# Design review: a minibinder against an archaeal polymerase beta nucleotidyltransferase domain-containing protein

Target sequence: MTYGREAAVLSLAVGCLKDVFGPRLLAVMLFGSRARGDHRPDSDYDLLMLLEDYEAGPVEDYFTAYRALRPFRDATLKDTTVAVVSLSDLKKHLSSALLLNALFEGIIIYDPKGVLARMKEKLLARLEELGIRRERADWGYTWRVPRTVKVPFSITIDVDERPQRLNRTLVC

Starting binder, 83 residues: MDFEELYKYLKYLSPEQRKIIHKAIDLADDFAKENGLSPEEVIKKVKFGRDDEGNPIIIIDGEEYLIEDFDKLKYIEEFEKLR

Structure prediction before any mutation:
């Protein structure tokens, strides 16, 4: 099976999510190593799901999305990691490392209203306008920002940031 | 916790640790369905986090377990308390 030619299994993933979220599901995008084509054979499918609104919240909707994808995981024998994001949160966090990298590298697989495509186009045009480029590094990718770029534009430069050390946290 | 914090938590786990977290979600769902319980109520009893030393943990109905100590049978025993 050639990389990047996974249309049938990705259609299954979209179908699973549509069955559960219905019209709240605005878009689905593949990102991460499988979208870049540099994944290991056992790599997860990294999916971004755009919802009009959360049903119960970002954590609870993540659990719902994960459960909904069980037929996809059974069919592919691969795991999924899903970024479930509302439209409001996407707009609010566009410059975050996660969303910036996902939109830059991602392959849109479901976007019937074109919401995600328009946001990706605007982002790419803005990056080109500012001369901001993503460059391959030994451990991932870095962002090169020209000195002429003035804030408040904020971009996380390190693509694969190491986890923050936390003394104690709970994930609901 | 927002979507970005959850995604980072999951992605910075080792692949093995992440599989354990995800297996725990599926086991909770399976248990609820097999016993006529609300999947939403059973799954609400499952939480993820880090202990005071930064080790990843699974928390079931308030009881903390290191991810490497995860045991399907002990996990199911905690859910039996909901019946």

The site includes a target helix carrying V59, Y62, F63 and Y66, followed by the basic R67, R70 and R73. A second patch combines target F31, the strand from T80 to V85, and H93, L98 and L99. Binder helix 1 reaches both regions, while helices 2 and 3 lie against the target helix.

All structures and binding outcomes here come from computation rather than experiment. Each variant is made from the reference, the best design so far, and its edits are kept only if it improves on it. Residues belong to the binder unless identified as the target's.

## The arginine patch and the flanks of helix 1

Computationally, the binder carrying D30E binds far less favorably than the reference. D30 forms a salt bridge with target R70, whereas E30 finds no stable partner and the binder shifts. The charge is unchanged, so side-chain length probably matters.

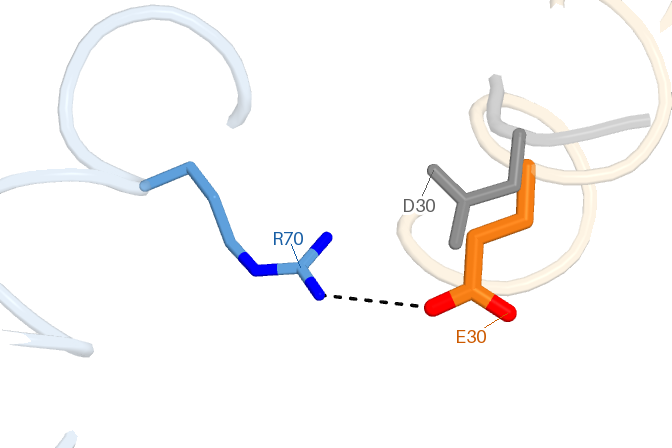
D30E beside target R70, with the old side chain gray, the new one orange and target residues blue. Each close-up shows one of several predicted models, with close polar atoms joined by dashes; the text counts only contacts that most of the models share.

With E4S, P39E and K44E, the complex is predicted to be looser. E39 gains a salt bridge to target R67, while positions 4 and 44 make little or no contact. The binder moves and Y7 leaves target F31, T81 and A83, which may outweigh the gain.

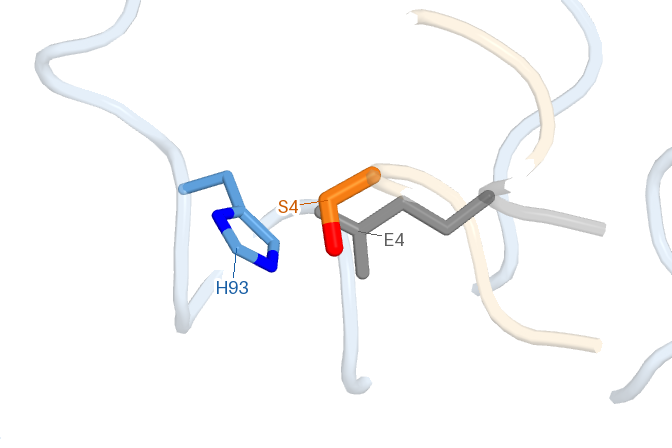
E4S near target H93, with the old binder overlaid on the new pose.

Together, L6Y, D30W and I43V strongly disfavor predicted binding. They replace residues that contact target V59 and Y62, R70, and F63 and R67, respectively. The variant cannot be placed reliably, so no new contacts can explain the loss.

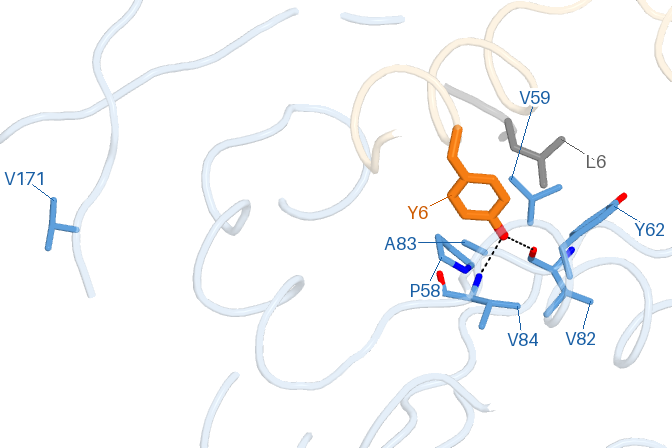
L6Y with target P58, V59, Y62 and neighboring residues.

With E4P and L10A in place, modelled binding falls. P4 rests against target H93, but the small A10 loses leucine's contact with target Y62. The binder shifts and K11 loses its salt bridge to target D46. Proline may also disturb helix 1.

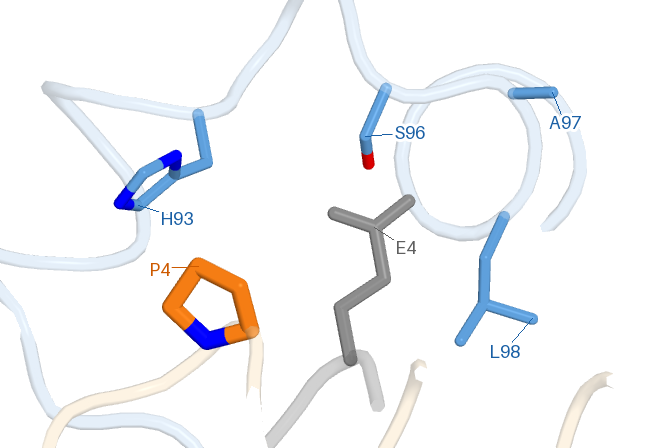
E4P with target H93, S96, A97 and L98.

The variant carrying L10V, D26F and K47L is computed to bind much less well. V10 still meets target Y62, and position 47 stays peripheral. F26 gives up aspartate's salt bridge to target R73 and its contact with target R70, a plausible cost on so basic a surface.

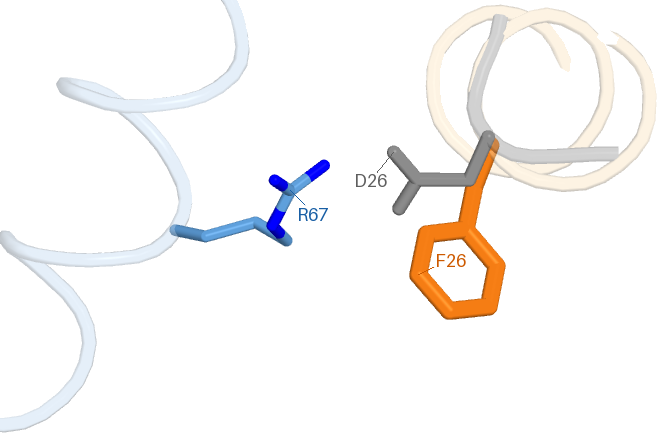
D26F near target R67, with the old binder overlaid on the new pose.

## The strands and the aromatic patches

The complex bearing D30Y, K44Q and R50E is expected to be looser. Y30 loses the bridge to target R70, and E50 loses both contact with target L166 and a backbone hydrogen bond to target T169. Either could matter; position 44 stays off the interface.

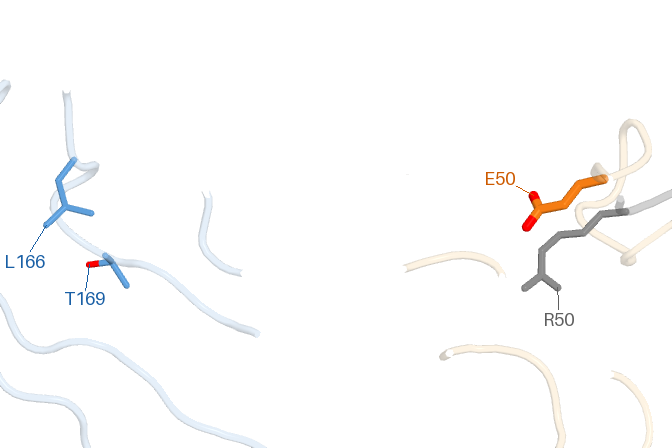
R50E with target L166 and T169.

Y7F with I43F favors predicted binding, and this variant becomes the reference. F7, lacking the hydroxyl, keeps target F31, A83 and L98 and exchanges target T81 for L99. F43 lies against target F63 and R67 as isoleucine does, and V46 now reaches target F63 too. Better nonpolar packing is a likely reason, though neither edit is tested alone.

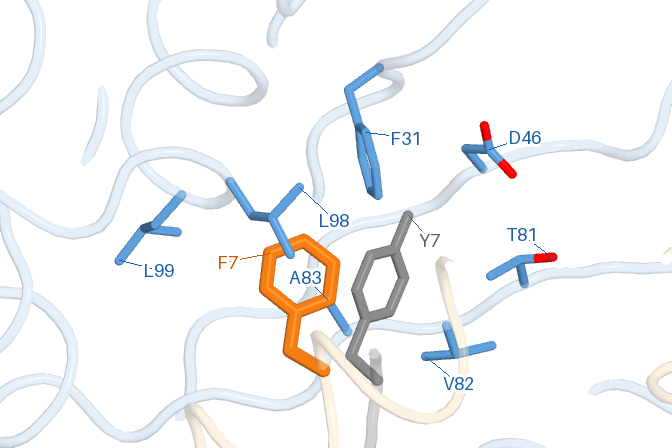
Y7F among target F31, T81, A83, L98 and L99.

With L6S and G54W, computed binding falls. L6 nestles against target V59 and Y62, whereas the small, polar S6 only grazes target P58 and V59. Position 54 has no lasting contact either way, making the lost leucine the likelier cause.

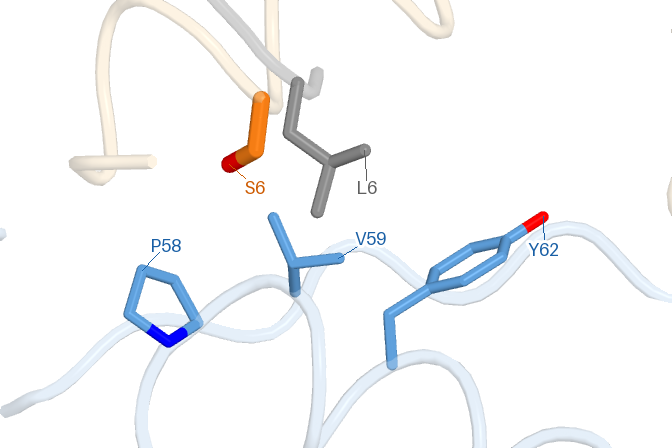
L6S with target P58, V59 and Y62.

Computationally, the binder carrying F3L and K8R compares very unfavorably with the reference. L3 keeps target D89 and H93 but loses the ring's reach to target V84 and V85. R8 loses lysine's contact with target L98. The binder shifts, suggesting that helix 1 is less well seated.

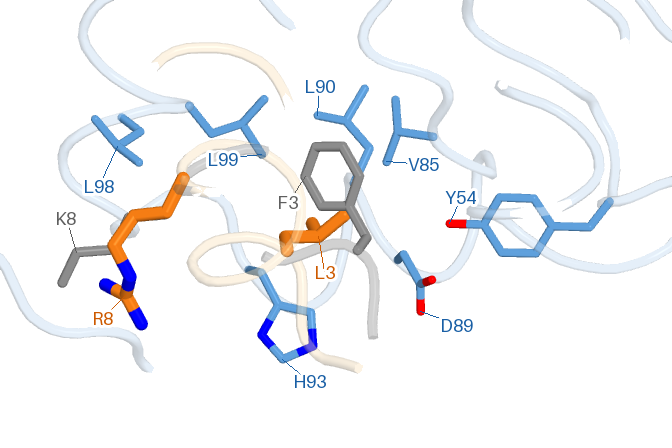
F3L and K8R with target V85, D89, H93, L98 and L99.

## Around target F63

With F43E, D52F and I59Q, the complex is predicted to be much looser. E43 forms a salt bridge with target R67 but abandons target F63, while positions 52 and 59 remain off the interface. A charge pair apparently does not replace the aromatic packing.

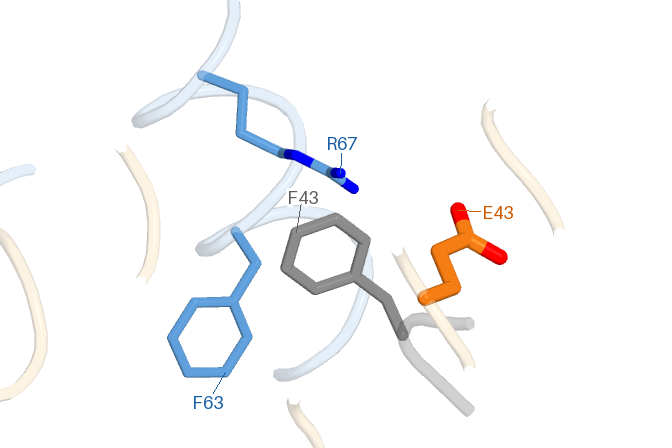
F43E with target F63 and R67.

F43W, F48I and E64T together strongly disfavor modelled binding. W43 retains only target R67, and I48 merely brushes target F63, where F48 covers both target Y62 and F63. Position 64 makes no stable contact. Uncovering target F63 at two positions may explain the loss.

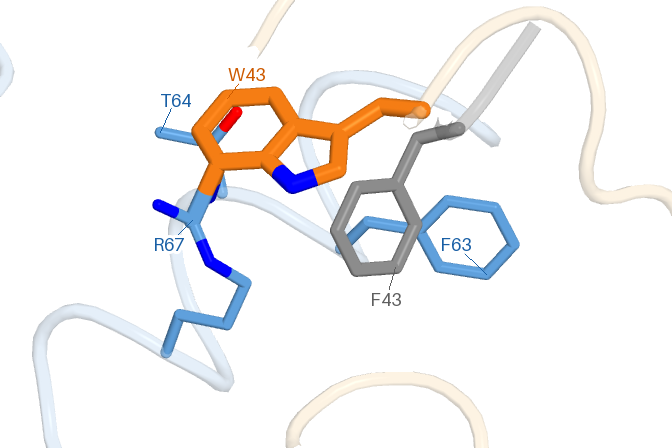
F43W with target F63, T64 and R67.

With V46I in place, predicted binding rises, and the edit joins the reference. Both side chains touch target F63. Isoleucine's extra carbon probably fills the space better while keeping the branched shape that suits a strand.

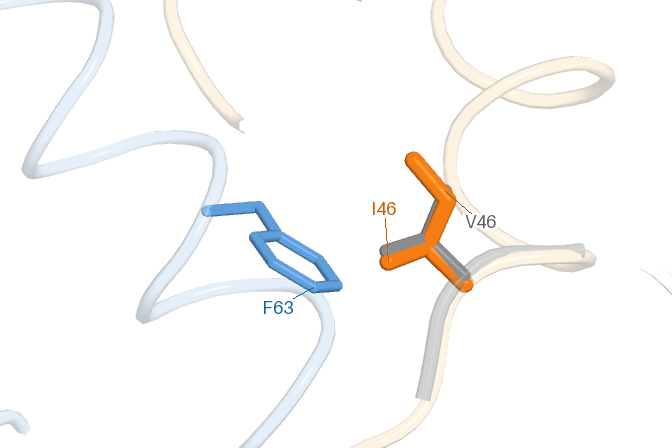
V46I beside target F63.

## Helix 1 and the neighboring contacts

The binder carrying E4M, K11M and F48L is computed to bind more favorably and becomes the reference. M4 touches target S96 as well as H93. M11 trades a salt bridge with target D46 for contact with target F31, keeping target L98. L48 holds target F63 but releases target Y62, and D29 gains a bridge to target R70. Flexible, nonpolar methionines may suit this surface, but the credit cannot be divided.

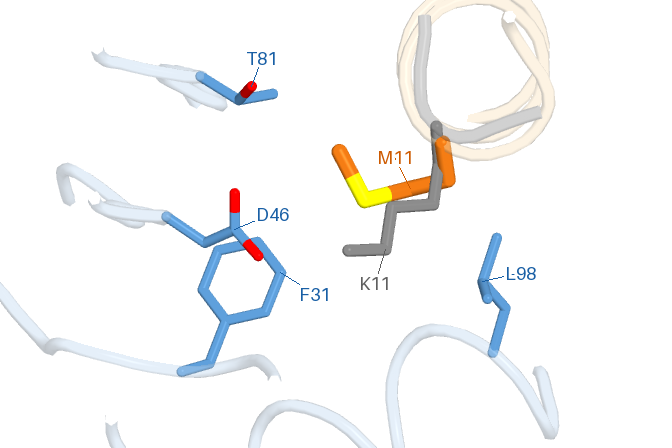
K11M with target F31, D46, T81 and L98.

The complex bearing M1F and I46K is expected to be far looser. Position 1 keeps target V59, but K46 leaves target F63, as does L48. A charge in this nonpolar cluster is the likelier culprit, even though F79 and L82 now reach the ring.

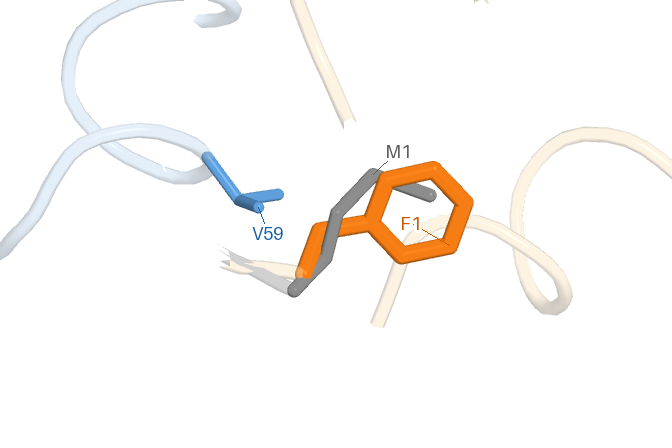
M1F beside target V59.

F7D has a roughly neutral influence on predicted binding and is not kept. F7 touches target F31, A83, L98 and L99, while D7 retains only target L98. Despite small gains at F3 and I25, the contacts do not explain this tolerance.

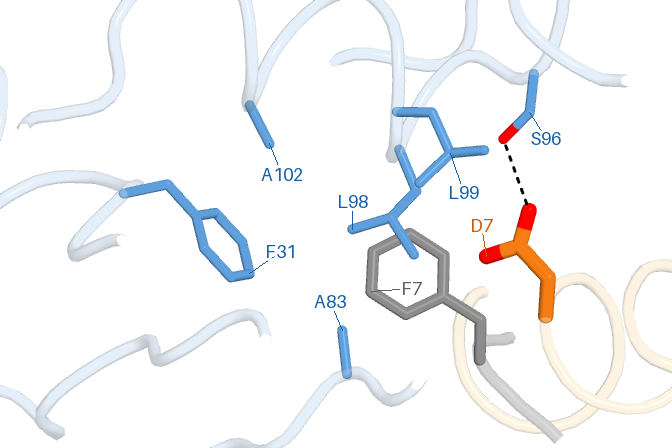
F7D among target F31, A83, L98 and L99.

With I21K and D26S in helix 2, modelled binding falls sharply. K21 gains a hydrogen bond to target Y62, but S26 loses the bridge to target R73 and the contact with target R70. This again suggests a role for the acid, although lysine beside an aromatic patch may carry its own cost.

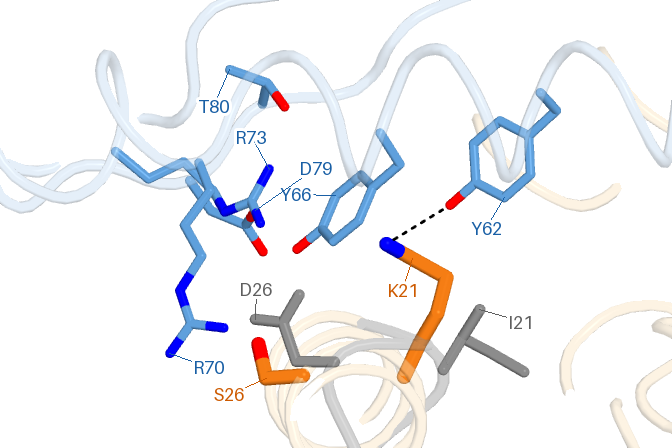
D26S and I21K with target Y62, Y66, R70 and R73.

Computationally, the binder carrying F7Y and M11K binds comparably to the reference, which stays in place. Both edits restore starting residues, and both lose target F31 while keeping target L98. This suggests that the earlier gains owe more to the edits accompanying Y7F and K11M.

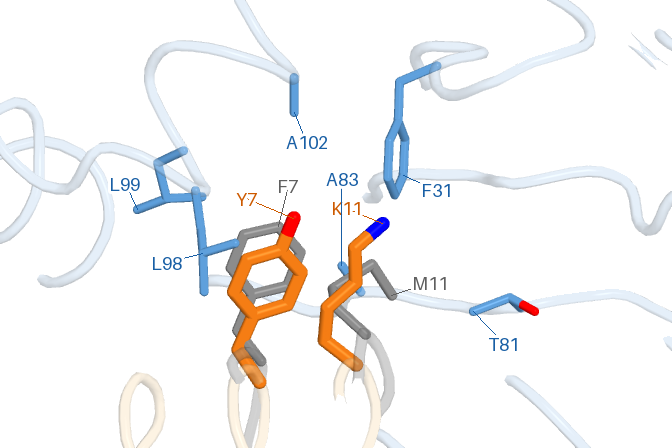
F7Y and M11K with target F31, A83, L98 and L99.

## The whole interface

The best design carries E4M, Y7F, K11M, I43F, V46I and F48L, and is predicted to bind far better than the start, with a confidently modelled interface.

Final sequence: MDFMELFKYLMYLSPEQRKIIHKAIDLADDFAKENGLSPEEVFKKIKLGRDDEGNPIIIIDGEEYLIEDFDKLKYIEEFEKLR

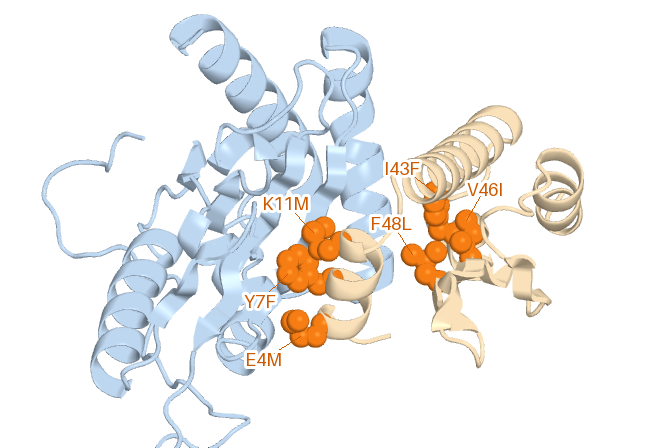
The final complex, with the target pale blue, the binder pale orange and side chains that differ from the start as orange spheres.

The predictions favor a nonpolar cluster around target F63: phenylalanine at 43, isoleucine at 46, and leucine or phenylalanine at 48. On helix 1 they favor F3 against the target strand and leucines at 6 and 10 against target Y62, although that evidence comes from combined edits. Positions 7 and 11 are more forgiving than their contacts suggest.

Facing the target's arginines, the predictions favor aspartates at 26 and 30, with even glutamate a poor substitute at 30. R18, H22, I25 and D29 also sit in the interface but remain unvaried. The changes to avoid, on these predictions, are charges at 43 or 46, tryptophan at 43 paired with isoleucine at 48, smaller side chains at 3, 6 or 10, and new salt bridges gained at the expense of nonpolar packing.